The surface our antibody covers is mostly helical, with a short strand alongside, and it mixes acidic side chains with hydrophobic ones. It belongs to the addiction module toxin RelE from Micrococcales. Every structure and binding effect we discuss is a computed estimate, and none has been measured.

Here is the target: MKPLDFSPLADEKWAYIVEHDRKLAEAIDPVFDRIESGALPGQMFDNHARFTTVRVHGRDEICAVVWEVKDDHLYVVYVGRSPVS

And here is the starting antibody Fv: VH: QVQLVQSGAEVKKPGASVKVSCKASGYTLDFYDLSWVRQAPGQGIEWMGWIDSKNGNTNYAQKVQGRVTMTTDRSTSTAYMDLRSLRSDDTAVYYCARGAPSRSRDNGNLGSFGVWGQGTTVTVSS VL: DVVMTQSPLSLPVTLGQPASISCRSSQSLLNSRGNNLLNWFQQRPGQSPRRLIYKASNRSSGVPDRFSGSGSGTDFTLKISRVEAEDVGFYYCMQNLNGRYTFGGGTKVEIK

Structure prediction before any mutation:
Amino acid sequence: MKPLDFSPLADEKWAYIVEHDRKLAEAIDPVFDRIESGALPGQMFDNHARFTTVRVHGRDEICAVVWEVKDDHLYVVYVGRSPVS
Amino acid sequence: QVQLVQSGAEVKKPGASVKVSCKASGYTLDFYDLSWVRQAPGQGIEWMGWIDSKNGNTNYAQKVQGRVTMTTDRSTSTAYMDLRSLRSDDTAVYYCARGAPSRSRDNGNLGSFGVWGQGTTVTVSS
Amino acid sequence: DVVMTQSPLSLPVTLGQPASISCRSSQSLLNSRGNNLLNWFQQRPGQSPRRLIYKASNRSSGVPDRFSGSGSGTDFTLKISRVEAEDVGFYYCMQNLNGRYTFGGGTKVEIK
Repeated sequence: MKPLDFSPLADEKWAYIVEHDRKLAEAIDPVFDRIESGALPGQMFDNHARFTTVRVHGRDEICAVVWEVKDDHLYVVYVGRSPVS
Repeated sequence: QVQLVQSGAEVKKPGASVKVSCKASGYTLDFYDLSWVRQAPGQGIEWMGWIDSKNGNTNYAQKVQGRVTMTTDRSTSTAYMDLRSLRSDDTAVYYCARGAPSRSRDNGNLGSFGVWGQGTTVTVSS
Repeated sequence: DVVMTQSPLSLPVTLGQPASISCRSSQSLLNSRGNNLLNWFQQRPGQSPRRLIYKASNRSSGVPDRFSGSGSGTDFTLKISRVEAEDVGFYYCMQNLNGRYTFGGGTKVEIK
């Protein structure tokens, strides 16, 4: 099991979400657990990046988590509103 | 509004134990570490430890290691600090303070100690 | 653990004049992401501490702009550009580099 690490952007976004949008934080948090355990392989974004989408029940907005698989860790590069529609 | 509200003042004899509570409101306890610090009369601030509210992992300051237990009750959004084998130099005001957001590897300052409880005076006298 | 040394221990100030408090750490507080993990706290008489500055130079929400932080690595400064009566109290720096937090010894600010 590789530990998660966050890019500066992802860290800032996650801290904002945790502080200001509890329901979204609760929806995203289990996704991090599944990524870390290997239970969620994600969809290929390119050769190095994977993603998954998340939404809060009852909301139309789609959020995404984007990460890269590194030698000794999993690197979350983005969390927030999906950059692709 | 984000708040930490602590239990009331305690008077104890040497050798006893004290358990201070810290009730969180306005945020999800699981998403932040919670720290405990203390301040003896006329003295500075001493960090005692933190607890990761989601998984229960703790990190205690060496000076209190072996005498302190920090726990959380997620159903009541309440954290507890239990200090055993009290001595007169444990007399202090005890504070809880909200720590860093969970999962942040940077342990960033955005959430660290931005919210404090009102303090709980613990007096240990023979 | 990281040792935090504040100076001065006592700082008598004149209303409307600037004040400056120094904090020095026994090791660099610069993390791998380029952030200085140094915080400043104010404790007014009879109150809980309140965070003024995080990451060496960022003001917390609701903190007046007369408060500013600067410095990098091992040497840090808190400045109050024009001291007001409500600024009386104790000021503490704190590091959070390695998850084992340590505070400076404090600086008492009082009106002379």

We number each chain sequentially, without an antibody numbering scheme. Binder residues are labelled heavy-chain or light-chain, and the others are the target's.

## Light-chain S60D

Under light-chain S60D, the predicted interface becomes neither stronger nor weaker. Neither serine nor aspartate at this CDR-L2 position holds a contact with the target, so we keep the starting design.

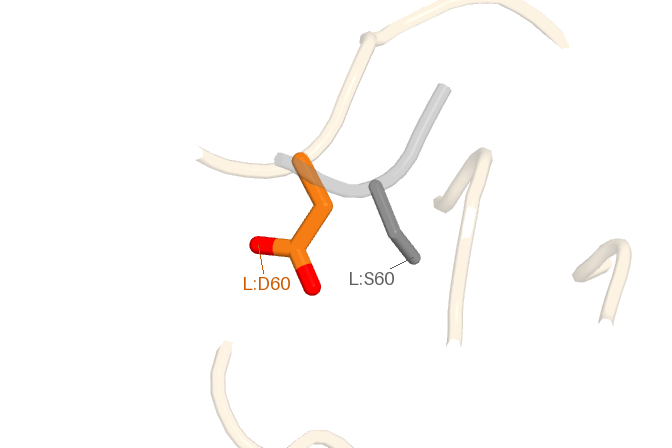
Light-chain S60D has no target residue near enough to draw; in these close-ups, old side chains are gray, new ones orange and target residues blue. Here and below, any dashes link polar atoms that lie close in one sampled model; the discussion ignores those that don't recur across predictions.

## Heavy-chain F31Y/K54R/R105K

The complex bearing heavy-chain F31Y/K54R/R105K is predicted to be looser than with the running best. Beforehand, heavy-chain F31 lies against W14, V18, A25, E26 and D29, heavy-chain K54 pairs with D29, and heavy-chain R105 only grazes D5 and D11. The changes look conservative, yet the mutant cannot be placed reliably, and we cannot tell which is responsible.

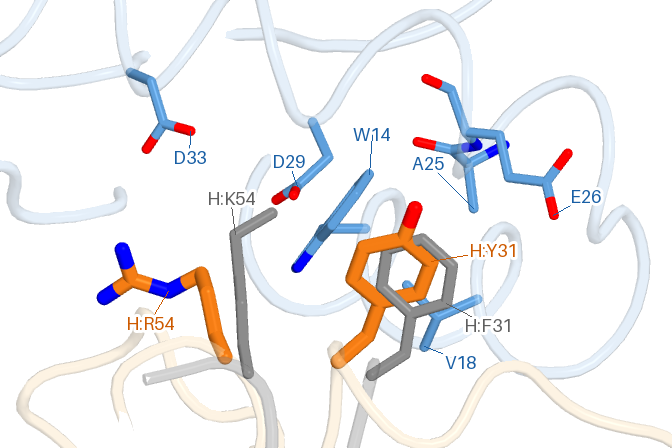
Heavy-chain F31Y/K54R, with target W14, V18, A25, E26, D29 and D33.

## Heavy-chain D30T

Introduced into the running best, heavy-chain D30T produces a predicted gain in binding. Neither residue at this CDR-H1 position engages the target steadily, so contacts do not explain it. Removing a negative charge may suit so acidic a partner. We carry this change forward.

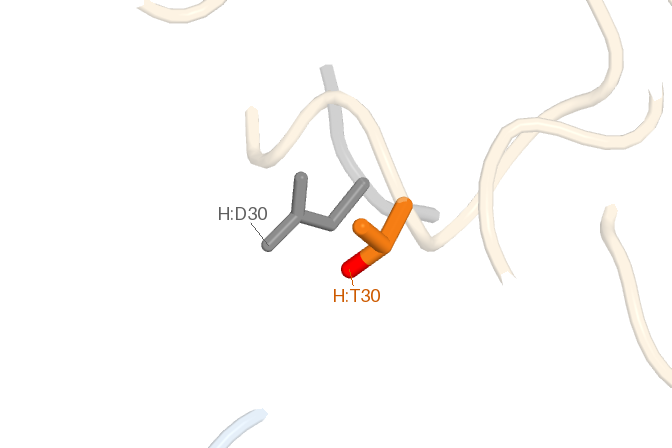
Heavy-chain D30T, with no target residue close enough to show.

## Heavy-chain Y27R/R98G/R103W

In this binder, heavy-chain Y27R/R98G/R103W sharply reduces predicted binding. Heavy-chain Y27 only brushes R22, but the two CDR-H3 arginines are well connected. Heavy-chain R98 forms a salt bridge with E19. Heavy-chain R103 rests against F6, W14 and F32, hydrogen-bonds to the D29 backbone, and makes salt bridges with D29, D33 and E36. The mutant has no dependable pose, plausibly because glycine and tryptophan cannot supply those charge pairs.

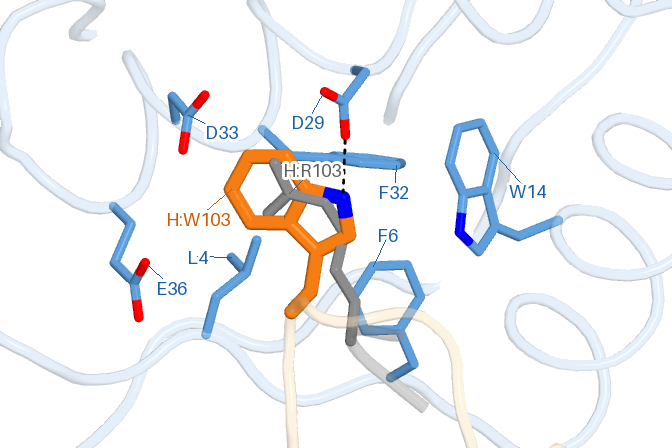
Heavy-chain R103W, with target L4, F6, W14, D29, F32, D33 and E36.

## Heavy-chain R103H

Of the running best and the heavy-chain R103H mutant, the better predicted binder is the running best. Histidine packs against L4, F6, F32 and D33, but offers only hydrogen bonds to the three acids. The binder shifts, and heavy-chain T28 loses its hydrogen bond to E26. A shorter, mostly neutral side chain seems a poor substitute here.

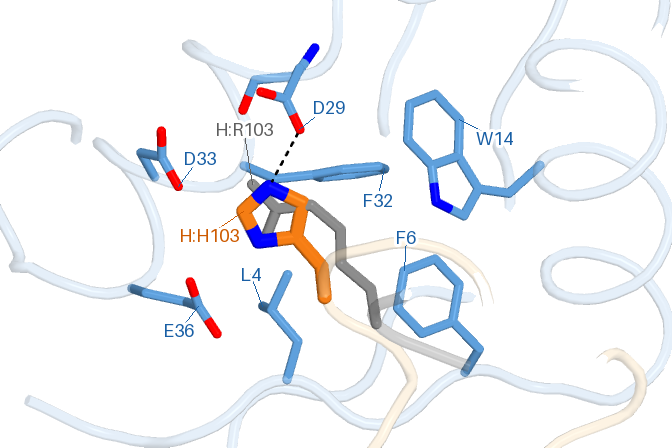
Heavy-chain R103H, with target L4, F6, W14, D29, F32, D33 and E36.

## Heavy-chain R103S

Introduced into this binder, heavy-chain R103S is a large setback for predicted binding. No reliable pose emerges. Serine presumably has neither the length to cover the aromatic rings nor the charge to pair with the acids.

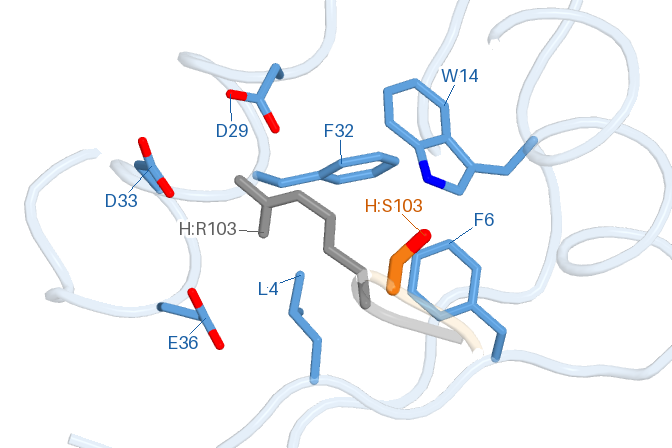
Heavy-chain R103S laid onto the earlier design's pose, with target L4, F6, W14, D29, F32, D33 and E36.

## Heavy-chain Y32L

Under heavy-chain Y32L, the modelled interface becomes weaker. Leucine keeps the CDR-H1 tyrosine's packing against V18 but cannot hydrogen-bond to E19. The binder moves, gaining some contacts, including a salt bridge from light-chain R33 to D5, while that arginine leaves P8 and heavy-chain R103 leaves W14. The tyrosine may help hold the whole arrangement in place.

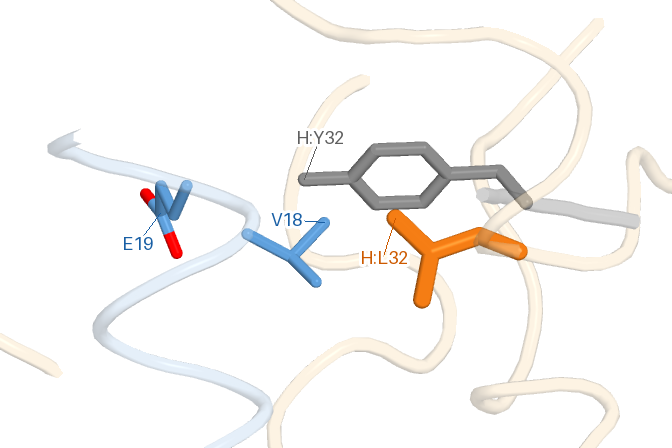
Heavy-chain Y32L, with target V18 and E19.

## Heavy-chain D106Q

The complex bearing heavy-chain D106Q is expected to be about as tight as with the running best. This CDR-H3 aspartate scarcely reaches D11, and glutamine makes no lasting contact. Apparently there is little repulsion to relieve, and we keep the aspartate.

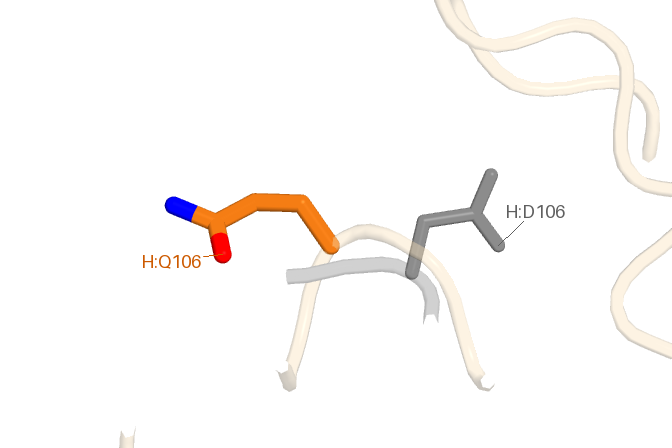
Heavy-chain D106Q, with no target residue within drawing range.

## Heavy-chain G111Y

Introduced into the running best, heavy-chain G111Y produces a gain in computed binding. Where glycine offered no steady contact, tyrosine packs against A15, Y16 and E19 and hydrogen-bonds to H20. A broad ring with a polar tip seems well suited to this stretch of helix. Elsewhere, heavy-chain R105 gains packing on D5, while heavy-chain T28 loses hydrogen bonds to R22 and E26. This becomes the running best.

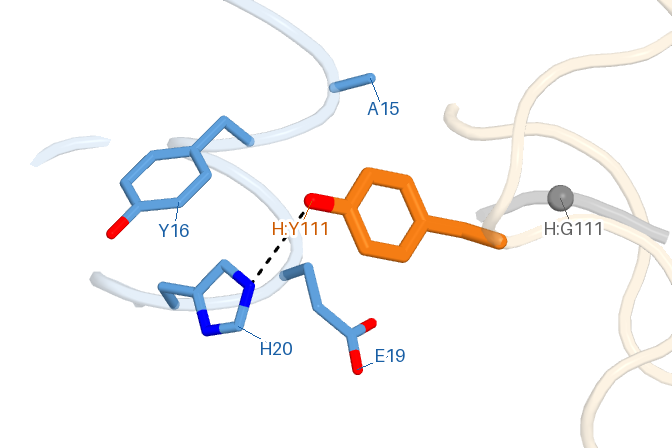
Heavy-chain G111Y, with target A15, Y16, E19 and H20.

## Heavy-chain G26R/S104N/R105I

In this binder, heavy-chain G26R/S104N/R105I reduces predicted binding. Heavy-chain position 26 stays out of contact, and heavy-chain N104 keeps the serine's hydrogen bond to D11 while adding one to its backbone. Heavy-chain I105 packs against F6 and D11 but gives up the arginine's packing and salt bridge with D5. That might matter, though this mutant cannot separate the three effects.

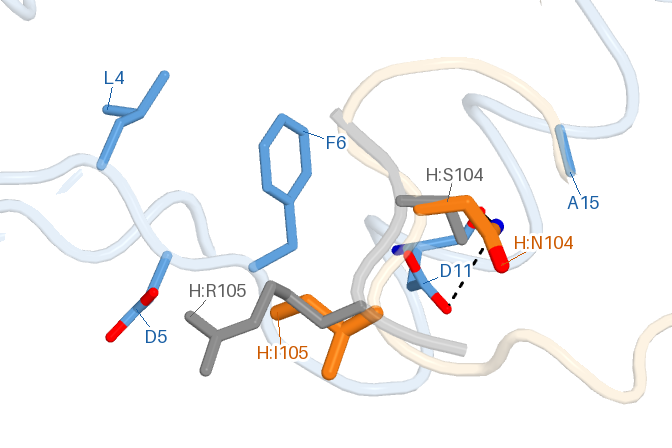
Heavy-chain S104N/R105I, with target L4, D5, F6, D11 and A15.

## Heavy-chain D52N/R105L/G114Q

Of the running best and the heavy-chain D52N/R105L/G114Q mutant, the better predicted binder is the mutant. Heavy-chain L105 still packs against D5, without the salt bridge or the backbone hydrogen bond to D11. So that salt bridge appears dispensable, and is an incomplete explanation for the previous loss.

Heavy-chain positions 52 and 114 make no steady contact before or after. Heavy-chain T28 regains its bonds to R22 and E26, while heavy-chain S102 loses its backbone bond to W14. No single change can take the credit, and we carry all three forward.

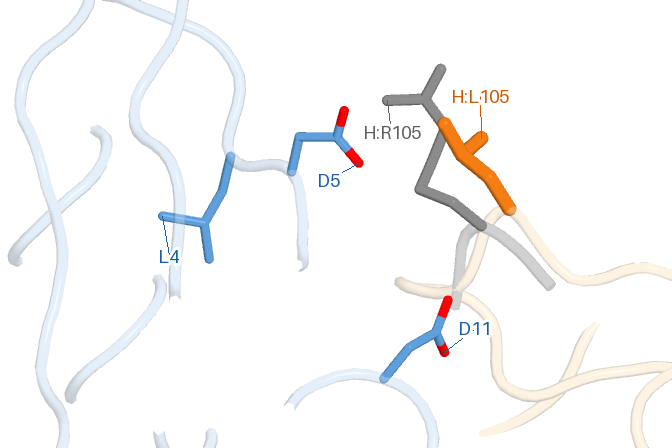
Heavy-chain R105L, with target L4, D5 and D11.

## Heavy-chain L110P

Introduced into this binder, heavy-chain L110P is neutral for predicted binding. The leucine touched A15 in the starting design, but now neither it nor proline holds a contact. The loop seems to tolerate proline's rigidity without benefit, and leucine stays.

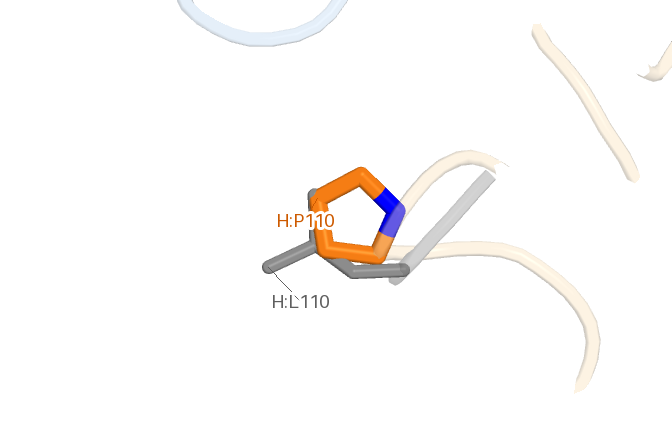
Heavy-chain L110P, with no target residue near enough to appear.

## Heavy-chain R103N

Under heavy-chain R103N, the predicted interface becomes much weaker. Asparagine still touches F6 and W14 and hydrogen-bonds to D29, but the F32 contact and all three salt bridges disappear. As with histidine and serine, the likely problem is too little reach and charge.

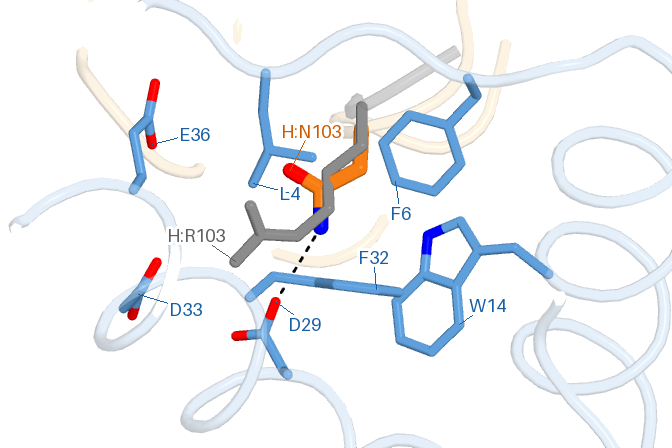
Heavy-chain R103N, with target L4, F6, W14, D29, F32, D33 and E36.

## Heavy-chain N107F/S112G with light-chain S60D

The complex bearing heavy-chain N107F/S112G and light-chain S60D is predicted to be looser than with the running best. The phenylalanine adds packing against P8, D11 and E12, while the other two positions remain out of contact. Light-chain S60D was neutral alone earlier, which points toward the heavy-chain pair. Perhaps the ring sits poorly beside two acids, or glycine loosens CDR-H3.

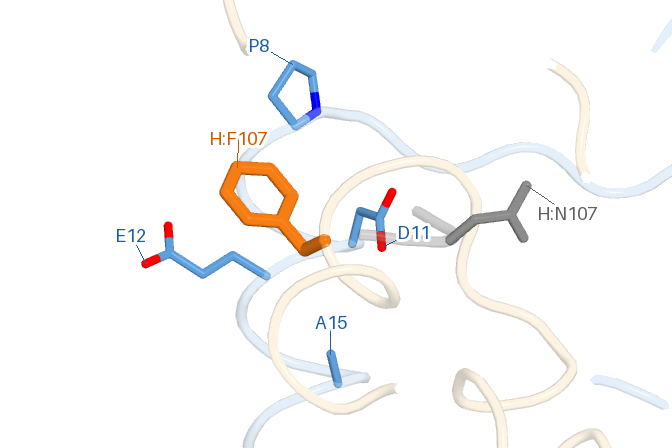
Heavy-chain N107F, the old binder laid onto the new pose, with target P8, D11, E12 and A15.

## Heavy-chain A100P/Y111L with light-chain R33N

Introduced into the running best, heavy-chain A100P/Y111L with light-chain R33N produces a large loss in predicted binding. Heavy-chain L111 keeps A15 and E19 but loses Y16 and the hydrogen bond to H20. Light-chain N33 gives up the salt bridge to D11 and only skims P8. Heavy-chain position 100 has no steady contact either way, though proline could reshape the loop.

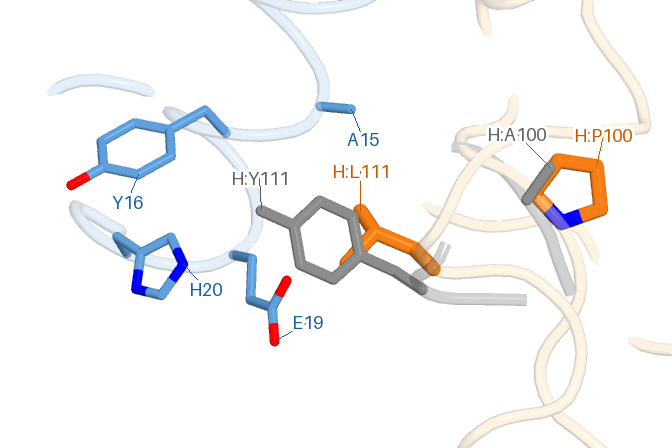
Heavy-chain A100P/Y111L, with target A15, Y16, E19 and H20.

## Light-chain R33N

In this binder, light-chain R33N alone reduces predicted binding. The CDR-L1 arginine lies against P8 and pairs with D11, and the short, neutral asparagine seems unable to replace either interaction. The loss is smaller than in the previous mutant, suggesting that one or both heavy-chain changes also hurt there.

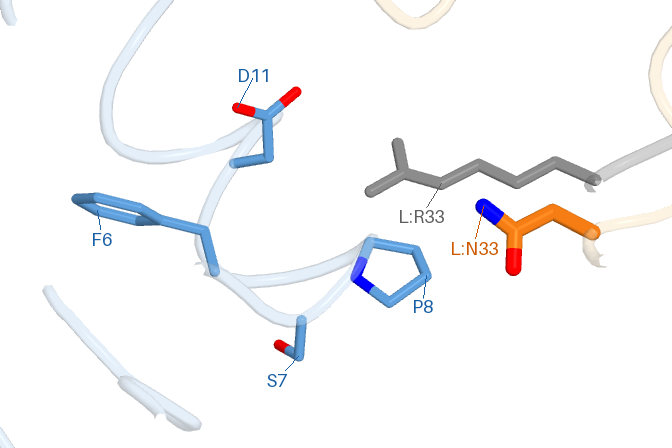
Light-chain R33N, with target F6, S7, P8 and D11.

## What this target wants

Our best design carries heavy-chain D30T/D52N/R105L/G111Y/G114Q. It has a confidently modelled interface and is predicted to bind far better than the start.

Here is its sequence: VH: QVQLVQSGAEVKKPGASVKVSCKASGYTLTFYDLSWVRQAPGQGIEWMGWINSKNGNTNYAQKVQGRVTMTTDRSTSTAYMDLRSLRSDDTAVYYCARGAPSRSLDNGNLYSFQVWGQGTTVTVSS VL: DVVMTQSPLSLPVTLGQPASISCRSSQSLLNSRGNNLLNWFQQRPGQSPRRLIYKASNRSSGVPDRFSGSGSGTDFTLKISRVEAEDVGFYYCMQNLNGRYTFGGGTKVEIK

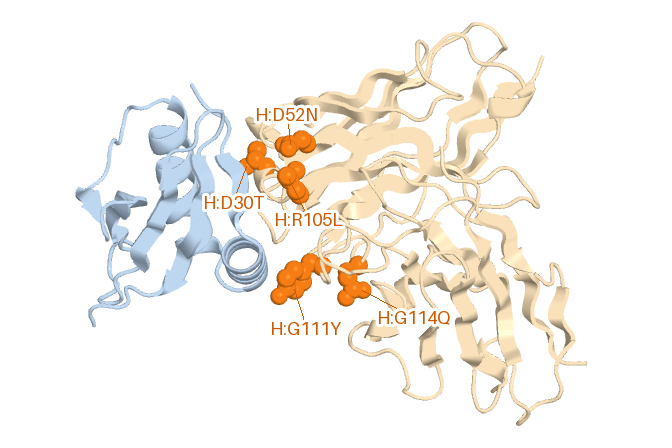
The final complex, with the target pale blue, the binder pale orange and side chains that differ from the start as orange spheres.

The predictions favor long, positive side chains where acids border hydrophobic surface. Above all, that means arginine at heavy-chain 103, spanning F6, W14 and F32 and pairing with D29, D33 and E36. Light-chain R33 does a similar job at P8 and D11.

They also favor tyrosines at heavy-chain 32 and 111, which pack against the helix while hydrogen-bonding to E19 and H20, respectively. Heavy-chain F31, K54, R98 and S104 supply further packing, charge pairing and hydrogen bonding, although none was tested alone. Away from direct contact, threonine is preferred to aspartate at heavy-chain 30.

What the predictions discourage is shortening and neutralizing the arginines at heavy-chain 103 and light-chain 33, trading those tyrosines for leucine, or assuming that an added contact must mean a better binder.